Substitutions in an antibody Fv designed against UPF0235 protein JT06_07020

Target, UPF0235 protein JT06_07020 from Desulfobulbaceae (possibly a single domain of it): METGESAMPCLTVQRDGTVGIWVYVQPRASKSGITGIHDGCLKLAITSPPVDNKANRAVAAFLADLFKISQKNIKLSSGDKSRRKLFILAGVTFAELQERIEPIVLRG

Starting Fv: VH: QVQLQQSGAELSKPGASVKMSCKASGYTFTSSIIHWIKQRPGQGLEWIGYIGLGDGFTEYNQNFKDKATLTADKSSSTAYMELSSLTSEDSAVYYCARLAPLSNYWGQGTTLTVSS VL: DIQLTQSPSSLAVSAGDNVTMSCKSSQSLQLGDGVLNLLAWYQQKPGQSPKLLIYWASTRASGVPDRFTGSGSGTDFTLTISRVQVEDLAIYYCHQFLTRKTFGGGTKLEIK

Backbone model:
Amino acid sequence: METGESAMPCLTVQRDGTVGIWVYVQPRASKSGITGIHDGCLKLAITSPPVDNKANRAVAAFLADLFKISQKNIKLSSGDKSRRKLFILAGVTFAELQERIEPIVLRG
Amino acid sequence: QVQLQQSGAELSKPGASVKMSCKASGYTFTSSIIHWIKQRPGQGLEWIGYIGLGDGFTEYNQNFKDKATLTADKSSSTAYMELSSLTSEDSAVYYCARLAPLSNYWGQGTTLTVSS
Amino acid sequence: DIQLTQSPSSLAVSAGDNVTMSCKSSQSLQLGDGVLNLLAWYQQKPGQSPKLLIYWASTRASGVPDRFTGSGSGTDFTLTISRVQVEDLAIYYCHQFLTRKTFGGGTKLEIK
């Protein structure tokens, strides 16, 4: 299924059918939340310090709560030491992710 | 300009089924999410479920899981809802809608009357 | 499912009045530990489809006059209409989109 490019650029379908989400991370924020789309990524502020493992775990936890899935179904696939990160989500569909994100994306 | 054009009013008998449509115009819905909402006369709004046009995935309100079936034709940008085993409680206006705040569009509604 | 309770069920006011209506949620509508509340307000005029007025509890949709103000967080939310006009005759619904969309029962506003 090839769907991420036209309606929700941060979402992509992987070759094995799982869904990926590109996230642009802003650590050390005063509060966690989605702040919009940045360069094709879901822009996410997190309160965690910029220590790699803590930031990555905080993003995974936020995504798990947002999409109502277990954190163990979310893995970091790319961008371990980068603010631009790709997370792979198992057990959810593109439509489920899109339906959850569309109402909360900030647009100018 | 985006419009959701719904099919015309339906008059049906108890026990029958009805299928209504929701066609997008002015926009390609290849990855859109289309929600369906019920409103009985003089009553509030009740969410039925949604369908993703990109992958065909559906999610239903528990109360409608055995009542409504959502399908879509991606090539014509049309969503469908079929209601089965009709009763008088199914008499209502049915809306299709995009519910995202920055892409919020409602069809005009399809009135279904179920009469014995 | 998250229940939304609106009050009052109806009210009648004179043009120029300010009105306030309430929406209470059975569960917090905050997304995670952030400030975003996934609550919207819709206006439905007689014979028309619902129209989005407010989203994220307090953000006005495009084209909505500034006399419409949403406020509140967590479980308690308020829609205020200042200087009510005759064209504001409608039923107002709150709507939550945190999980499995639900709508409140509505508040009917009549203008005298």

The site centres on helical target residues between A95 and I104, with the following loop, V105 to R107. VH covers A95, Q98, E99 and E102, while VL gathers nonpolar side chains around P103 and I104. Salt bridges join VH R98 to target E102 and VL K101 to target E99.

Antibody residues carry the prefix VH or VL and are numbered sequentially along each chain; unprefixed residues belong to the target. No measurements underlie these structures or outcomes, which are all computed. Each mutant is compared with the template, the best design up to that point.

1. If VL V35H, VL L36V and VL K101R are tested together, the mutant should come out far behind the template. In CDR-L1, VL V35 lies against K31 and VL L36 against I104, while VL K101 in CDR-L3 pairs with E99. The mutant has no reliable docked model. Arginine keeps the positive charge, but valine has less reach than leucine and histidine is bulkier and more polar than valine; their separate effects are unresolved.

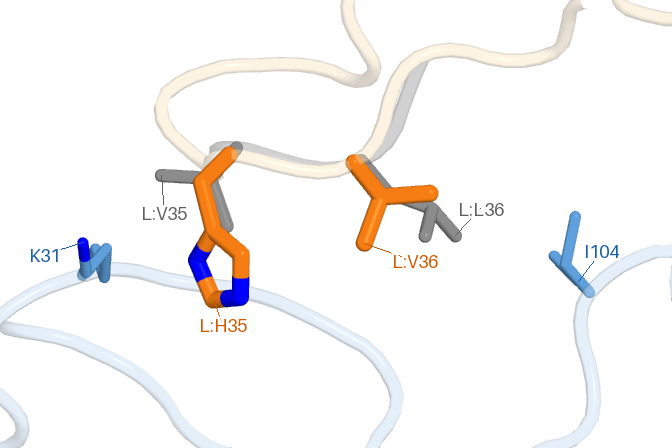
VL L36V and VL V35H near target K31 and I104, overlaid on the template's pose, with old side chains gray, new ones orange and target residues blue. In every panel, a dashed line is a polar contact in that particular model; the discussion ignores those that don't recur across predictions.

2. With VL L36Q alone, predicted binding weakens sharply. The leucine belongs to the nonpolar cluster around I104, and the glutamine mutant cannot be placed with confidence. An amide probably makes a poor neighbour for isoleucine, which offers no side-chain hydrogen bond in return for displaced water.

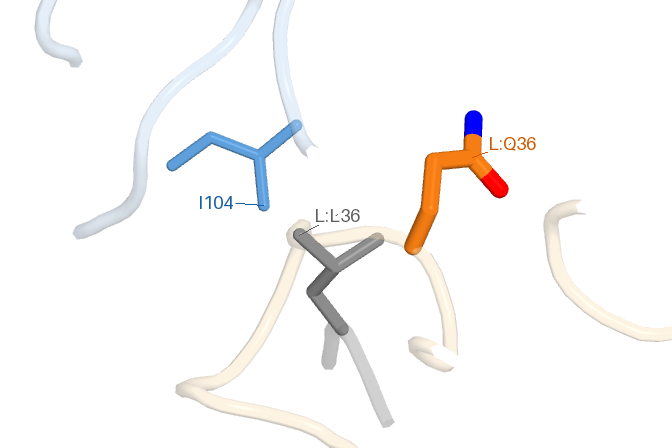
VL L36Q beside target I104.

3. Engineered into the template, VH F57K is predicted to loosen binding. The CDR-H2 phenylalanine covers T93, A95 and E96, whereas the position of the lysine mutant is uncertain. Lysine could in principle pair with E96, but that possibility apparently does not make up for losing a broad, flat ring.

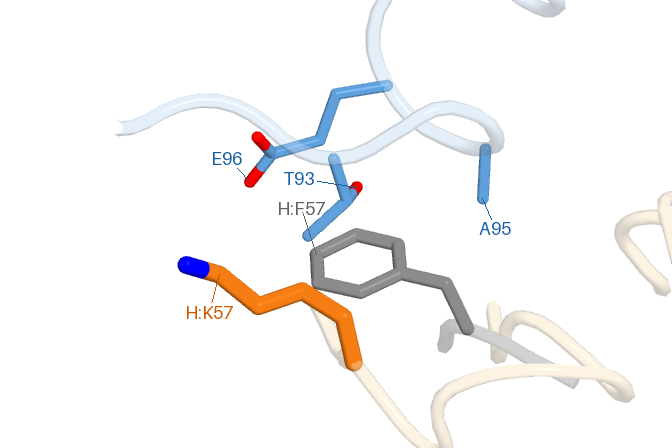
VH F57K with target T93, A95 and E96.

4. If VH F57N is tested, it should fall far behind the template. Asparagine is short and polar, with little surface to lay over the same T93, A95 and E96 patch, and no dependable pose emerges. Together with the lysine result, this suggests that polar groups cannot replace the ring's packing.

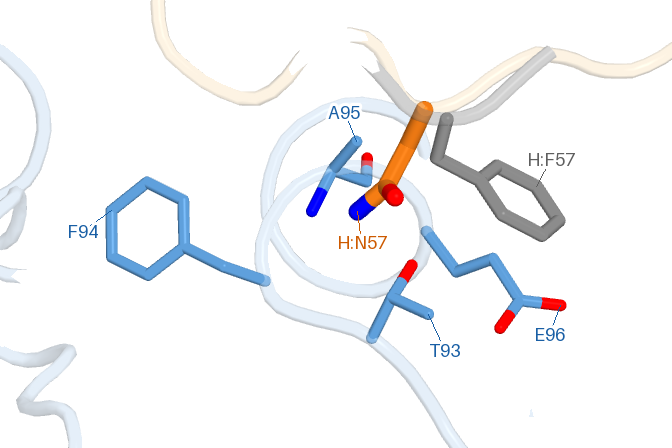
VH F57N, overlaid on the template's pose, near target T93 to E96.

5. With VH L102S, modelled binding drops steeply. This CDR-H3 leucine rests against R107, and the serine mutant lacks a trustworthy placement. The loop ending in R107 offers nonpolar surface, including the hydrocarbon part of the arginine, which a small hydroxyl side chain probably leaves uncovered.

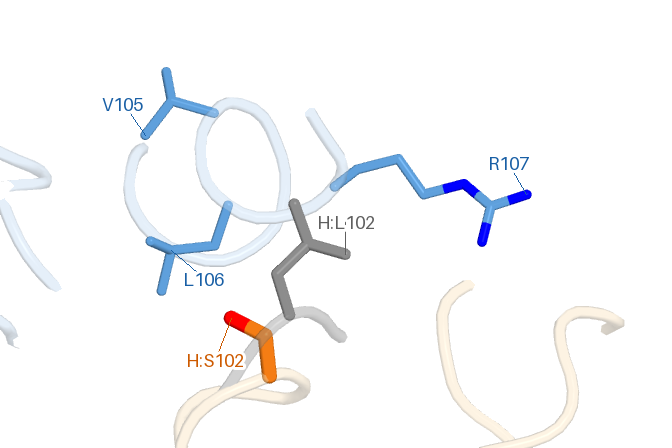
VH L102S beside target V105, L106 and R107.

6. Introduced into the template, VH D55Y is expected to loosen binding greatly. The CDR-H2 aspartate touches A95 and hydrogen-bonds to its backbone; with tyrosine, the complex is not modelled convincingly. A carboxylate suits the exposed backbone NH groups at the start of a helix, so the ring may both remove that interaction and crowd the site.

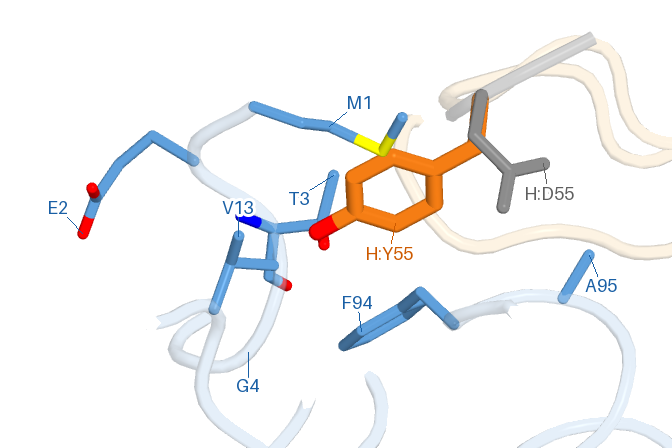
VH D55Y, overlaid on the template's pose, with target M1 to G4, V13, F94 and A95.

7. If VL L36A, VL L38F and VL F97I are combined, the mutant should trail the template by a wide margin. Both CDR-L1 leucines contact I104, and VL F97 in CDR-L3 lies on P103. No reliable pose shows where their replacements sit. All remain nonpolar, which suggests that shape matters here as well, although no single substitution can be blamed.

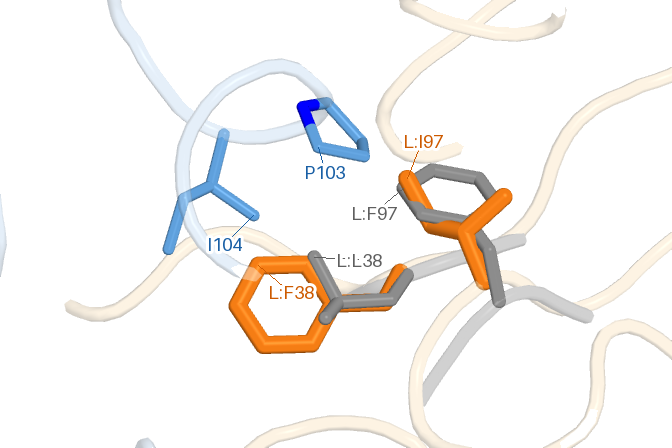
VL L38F and VL F97I, overlaid on the template's pose, near target P103 and I104.

8. With VL F97Y, predicted binding is much weaker. Phenylalanine against P103 is a typical aromatic–proline contact, and tyrosine keeps the ring, yet the mutant's binding mode is unresolved. The added hydroxyl may lack room or a polar partner, but the contacts do not establish this.

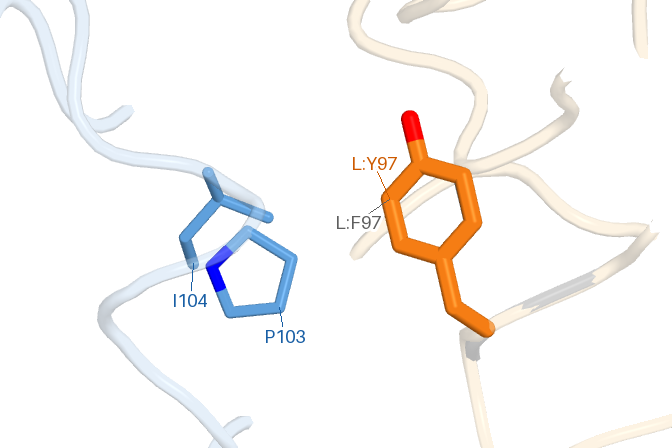
VL F97Y, overlaid on the template's pose, near target P103 and I104.

9. Engineered into the template, VL G34H is predicted to tighten binding. The CDR-L1 glycine only grazes S32, whereas histidine lies against G33 and hydrogen-bonds to the backbone of I34. The imidazole seems to suit this strand, where the target's glycine leaves the main chain accessible to a flat, polar ring. This mutant becomes the template.

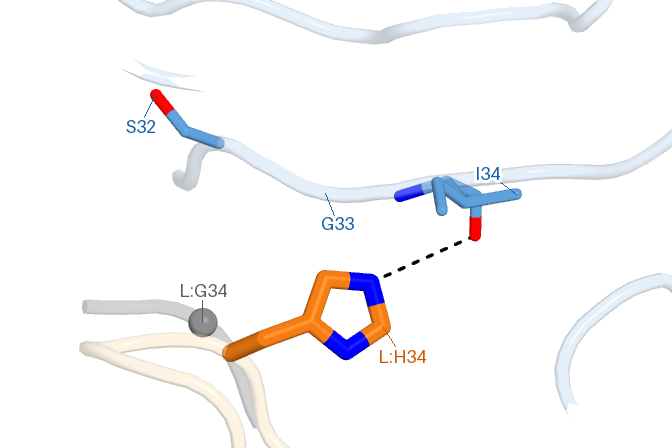
VL G34H with target S32, G33 and I34.

10. If VH L102F is tested, it should come out ahead of the template. In the current template the leucine contacts L106; phenylalanine keeps that contact and also reaches M8, E102 and R107. Elsewhere, VL L98 gains a backbone hydrogen bond to R100, while VL H34 loses its bond to I34. Read alongside the serine mutant, the result suggests that this position rewards nonpolar bulk. VH F102 is carried forward with VL H34.

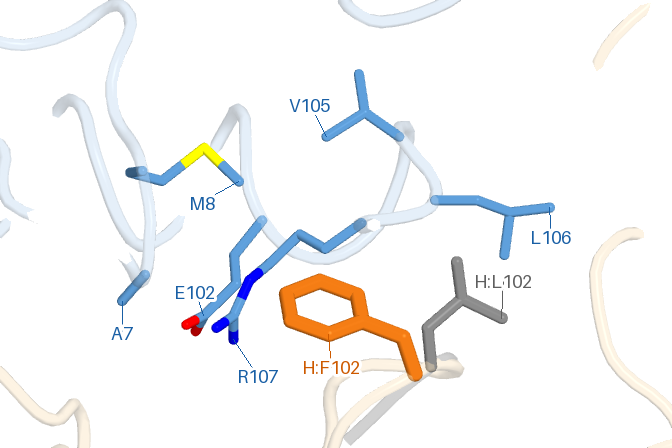
VH L102F among target A7, M8, E102 and V105 to R107.

11. With VH Y50E, computed binding weakens severely. The CDR-H2 tyrosine rests on E99, and the glutamate mutant yields no credible pose. The substitution removes an aromatic surface and would put a negative charge beside an acidic face bearing E96 and E99, so repulsion and lost packing are both plausible causes.

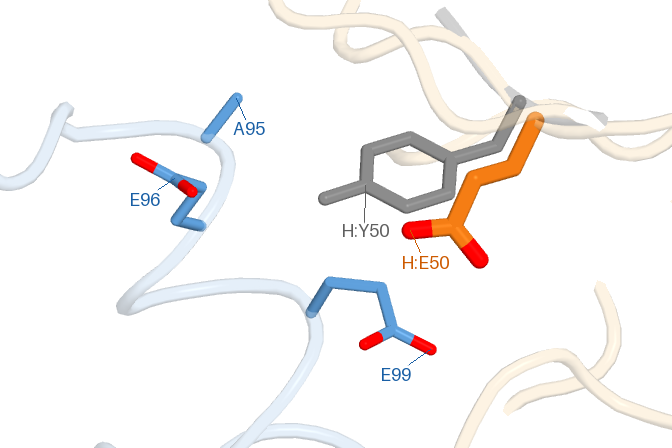
VH Y50E, overlaid on the template's pose, near target A95, E96 and E99.

12. Engineered together into the template, VH F29S, VH F57Y and VL K101R are predicted to tighten binding. VH Y57 retains the packing on T93, A95 and E96 and adds a hydrogen bond to E96. VL R101 keeps the salt bridge to E99. In CDR-H1, VH F29 has no persistent target contact, and the serine only brushes S6. VH H35 also gains a hydrogen bond to E99, while VH I33 loses contact with that residue. The tyrosine hydroxyl is a plausible contributor, but no substitution is isolated. All three enter the template.

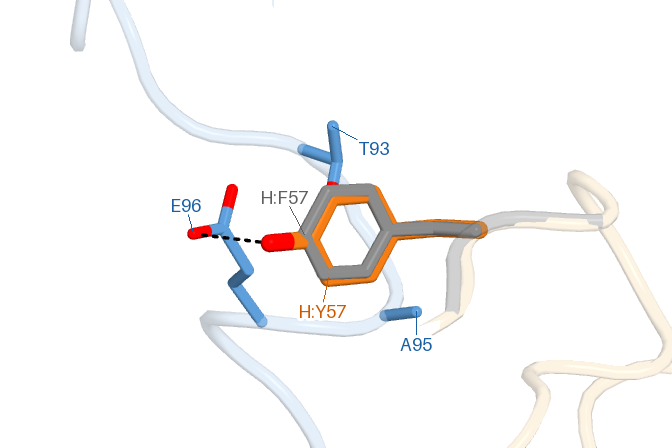
VH F57Y with target T93, A95 and E96.

13. If VL L31F is tested, it should come out behind the template. At this CDR-L1 position, leucine and phenylalanine both contact L66 and I104, so the contacts do not explain the decline. The larger, more rigid ring may simply fit less well against these branched side chains.

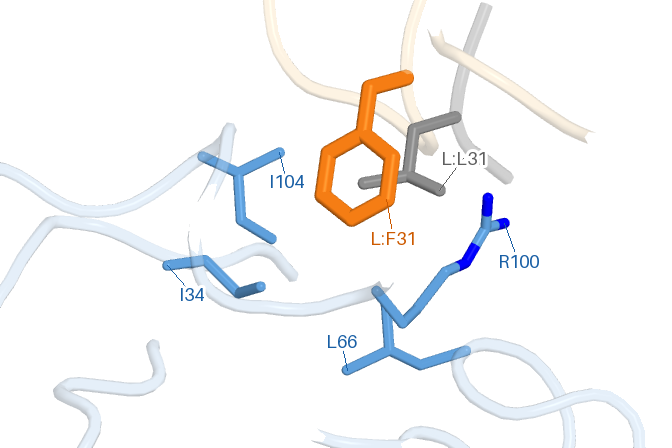
VL L31F near target I34, L66, R100 and I104.

14. With VH S31L, predicted binding holds about steady. This CDR-H1 position keeps its backbone hydrogen bond to Q98. Leucine adds a contact with F94, but VH D55 stops packing against A95, and the two changes may offset each other. The template is retained.

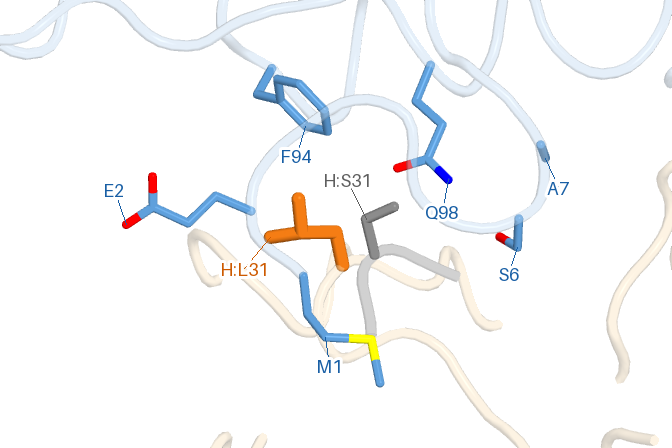
VH S31L with target M1, E2, S6, A7, F94 and Q98.

15. Engineered into the template, VH S31N is expected to leave binding essentially unchanged. Asparagine keeps the backbone hydrogen bond to Q98 and adds no contact. With serine, leucine and asparagine performing alike, this position appears to act mainly through its main chain. The serine stays.

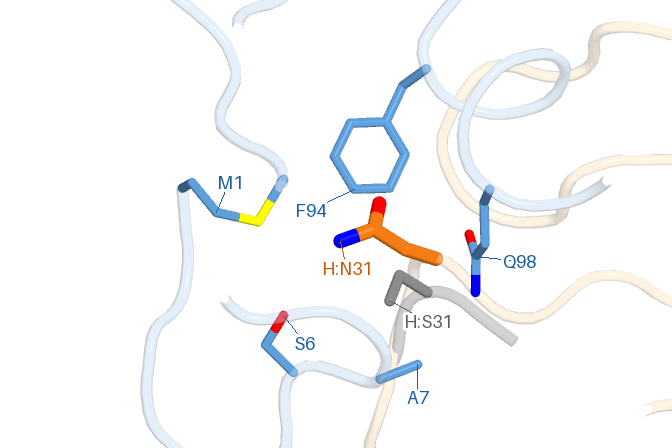
VH S31N with target M1, S6, A7, F94 and Q98.

The best design overall is mutant 12, carrying VH F29S, VH F57Y, VH L102F, VL G34H and VL K101R. Its predicted binding is far better than that of the starting Fv, although confidence in the modelled interface is only moderate. In the final model, VL H34 again hydrogen-bonds to I34, and VH F102 packs against R107 without the wider contacts seen in mutant 10.

Final Fv: VH: QVQLQQSGAELSKPGASVKMSCKASGYTSTSSIIHWIKQRPGQGLEWIGYIGLGDGYTEYNQNFKDKATLTADKSSSTAYMELSSLTSEDSAVYYCARLAPFSNYWGQGTTLTVSS VL: DIQLTQSPSSLAVSAGDNVTMSCKSSQSLQLGDHVLNLLAWYQQKPGQSPKLLIYWASTRASGVPDRFTGSGSGTDFTLTISRVQVEDLAIYYCHQFLTRRTFGGGTKLEIK

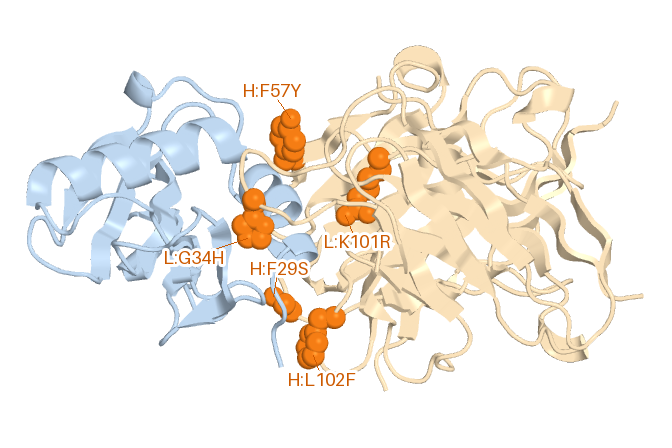
The final complex, with the target pale blue, the Fv pale orange and side chains that differ from the start as orange spheres.

For this target, the predictions favor closely fitted nonpolar side chains around P103 and I104: leucine at VL 31 and VL 36 and phenylalanine at VL 97. They favor aromatic rings at VH 50 against E99, VH 57 over T93, A95 and E96, and VH 102 against the loop ending in R107. The preferred polar residues have defined partners, with aspartate at VH 55 and histidine at VL 34 both bonding to target backbone. VL L38 and VL W56 on I104, and the salt bridges from VH 98 and VL 101, persist in the final model but are not tested individually. VH 31 tolerates varied side chains. The predictions argue against swapping packing residues for small or flexible polar ones, placing an acid at VH 50 beside E99, and enlarging VH 55, VL 31 or VL 97, where even an added hydroxyl is costly.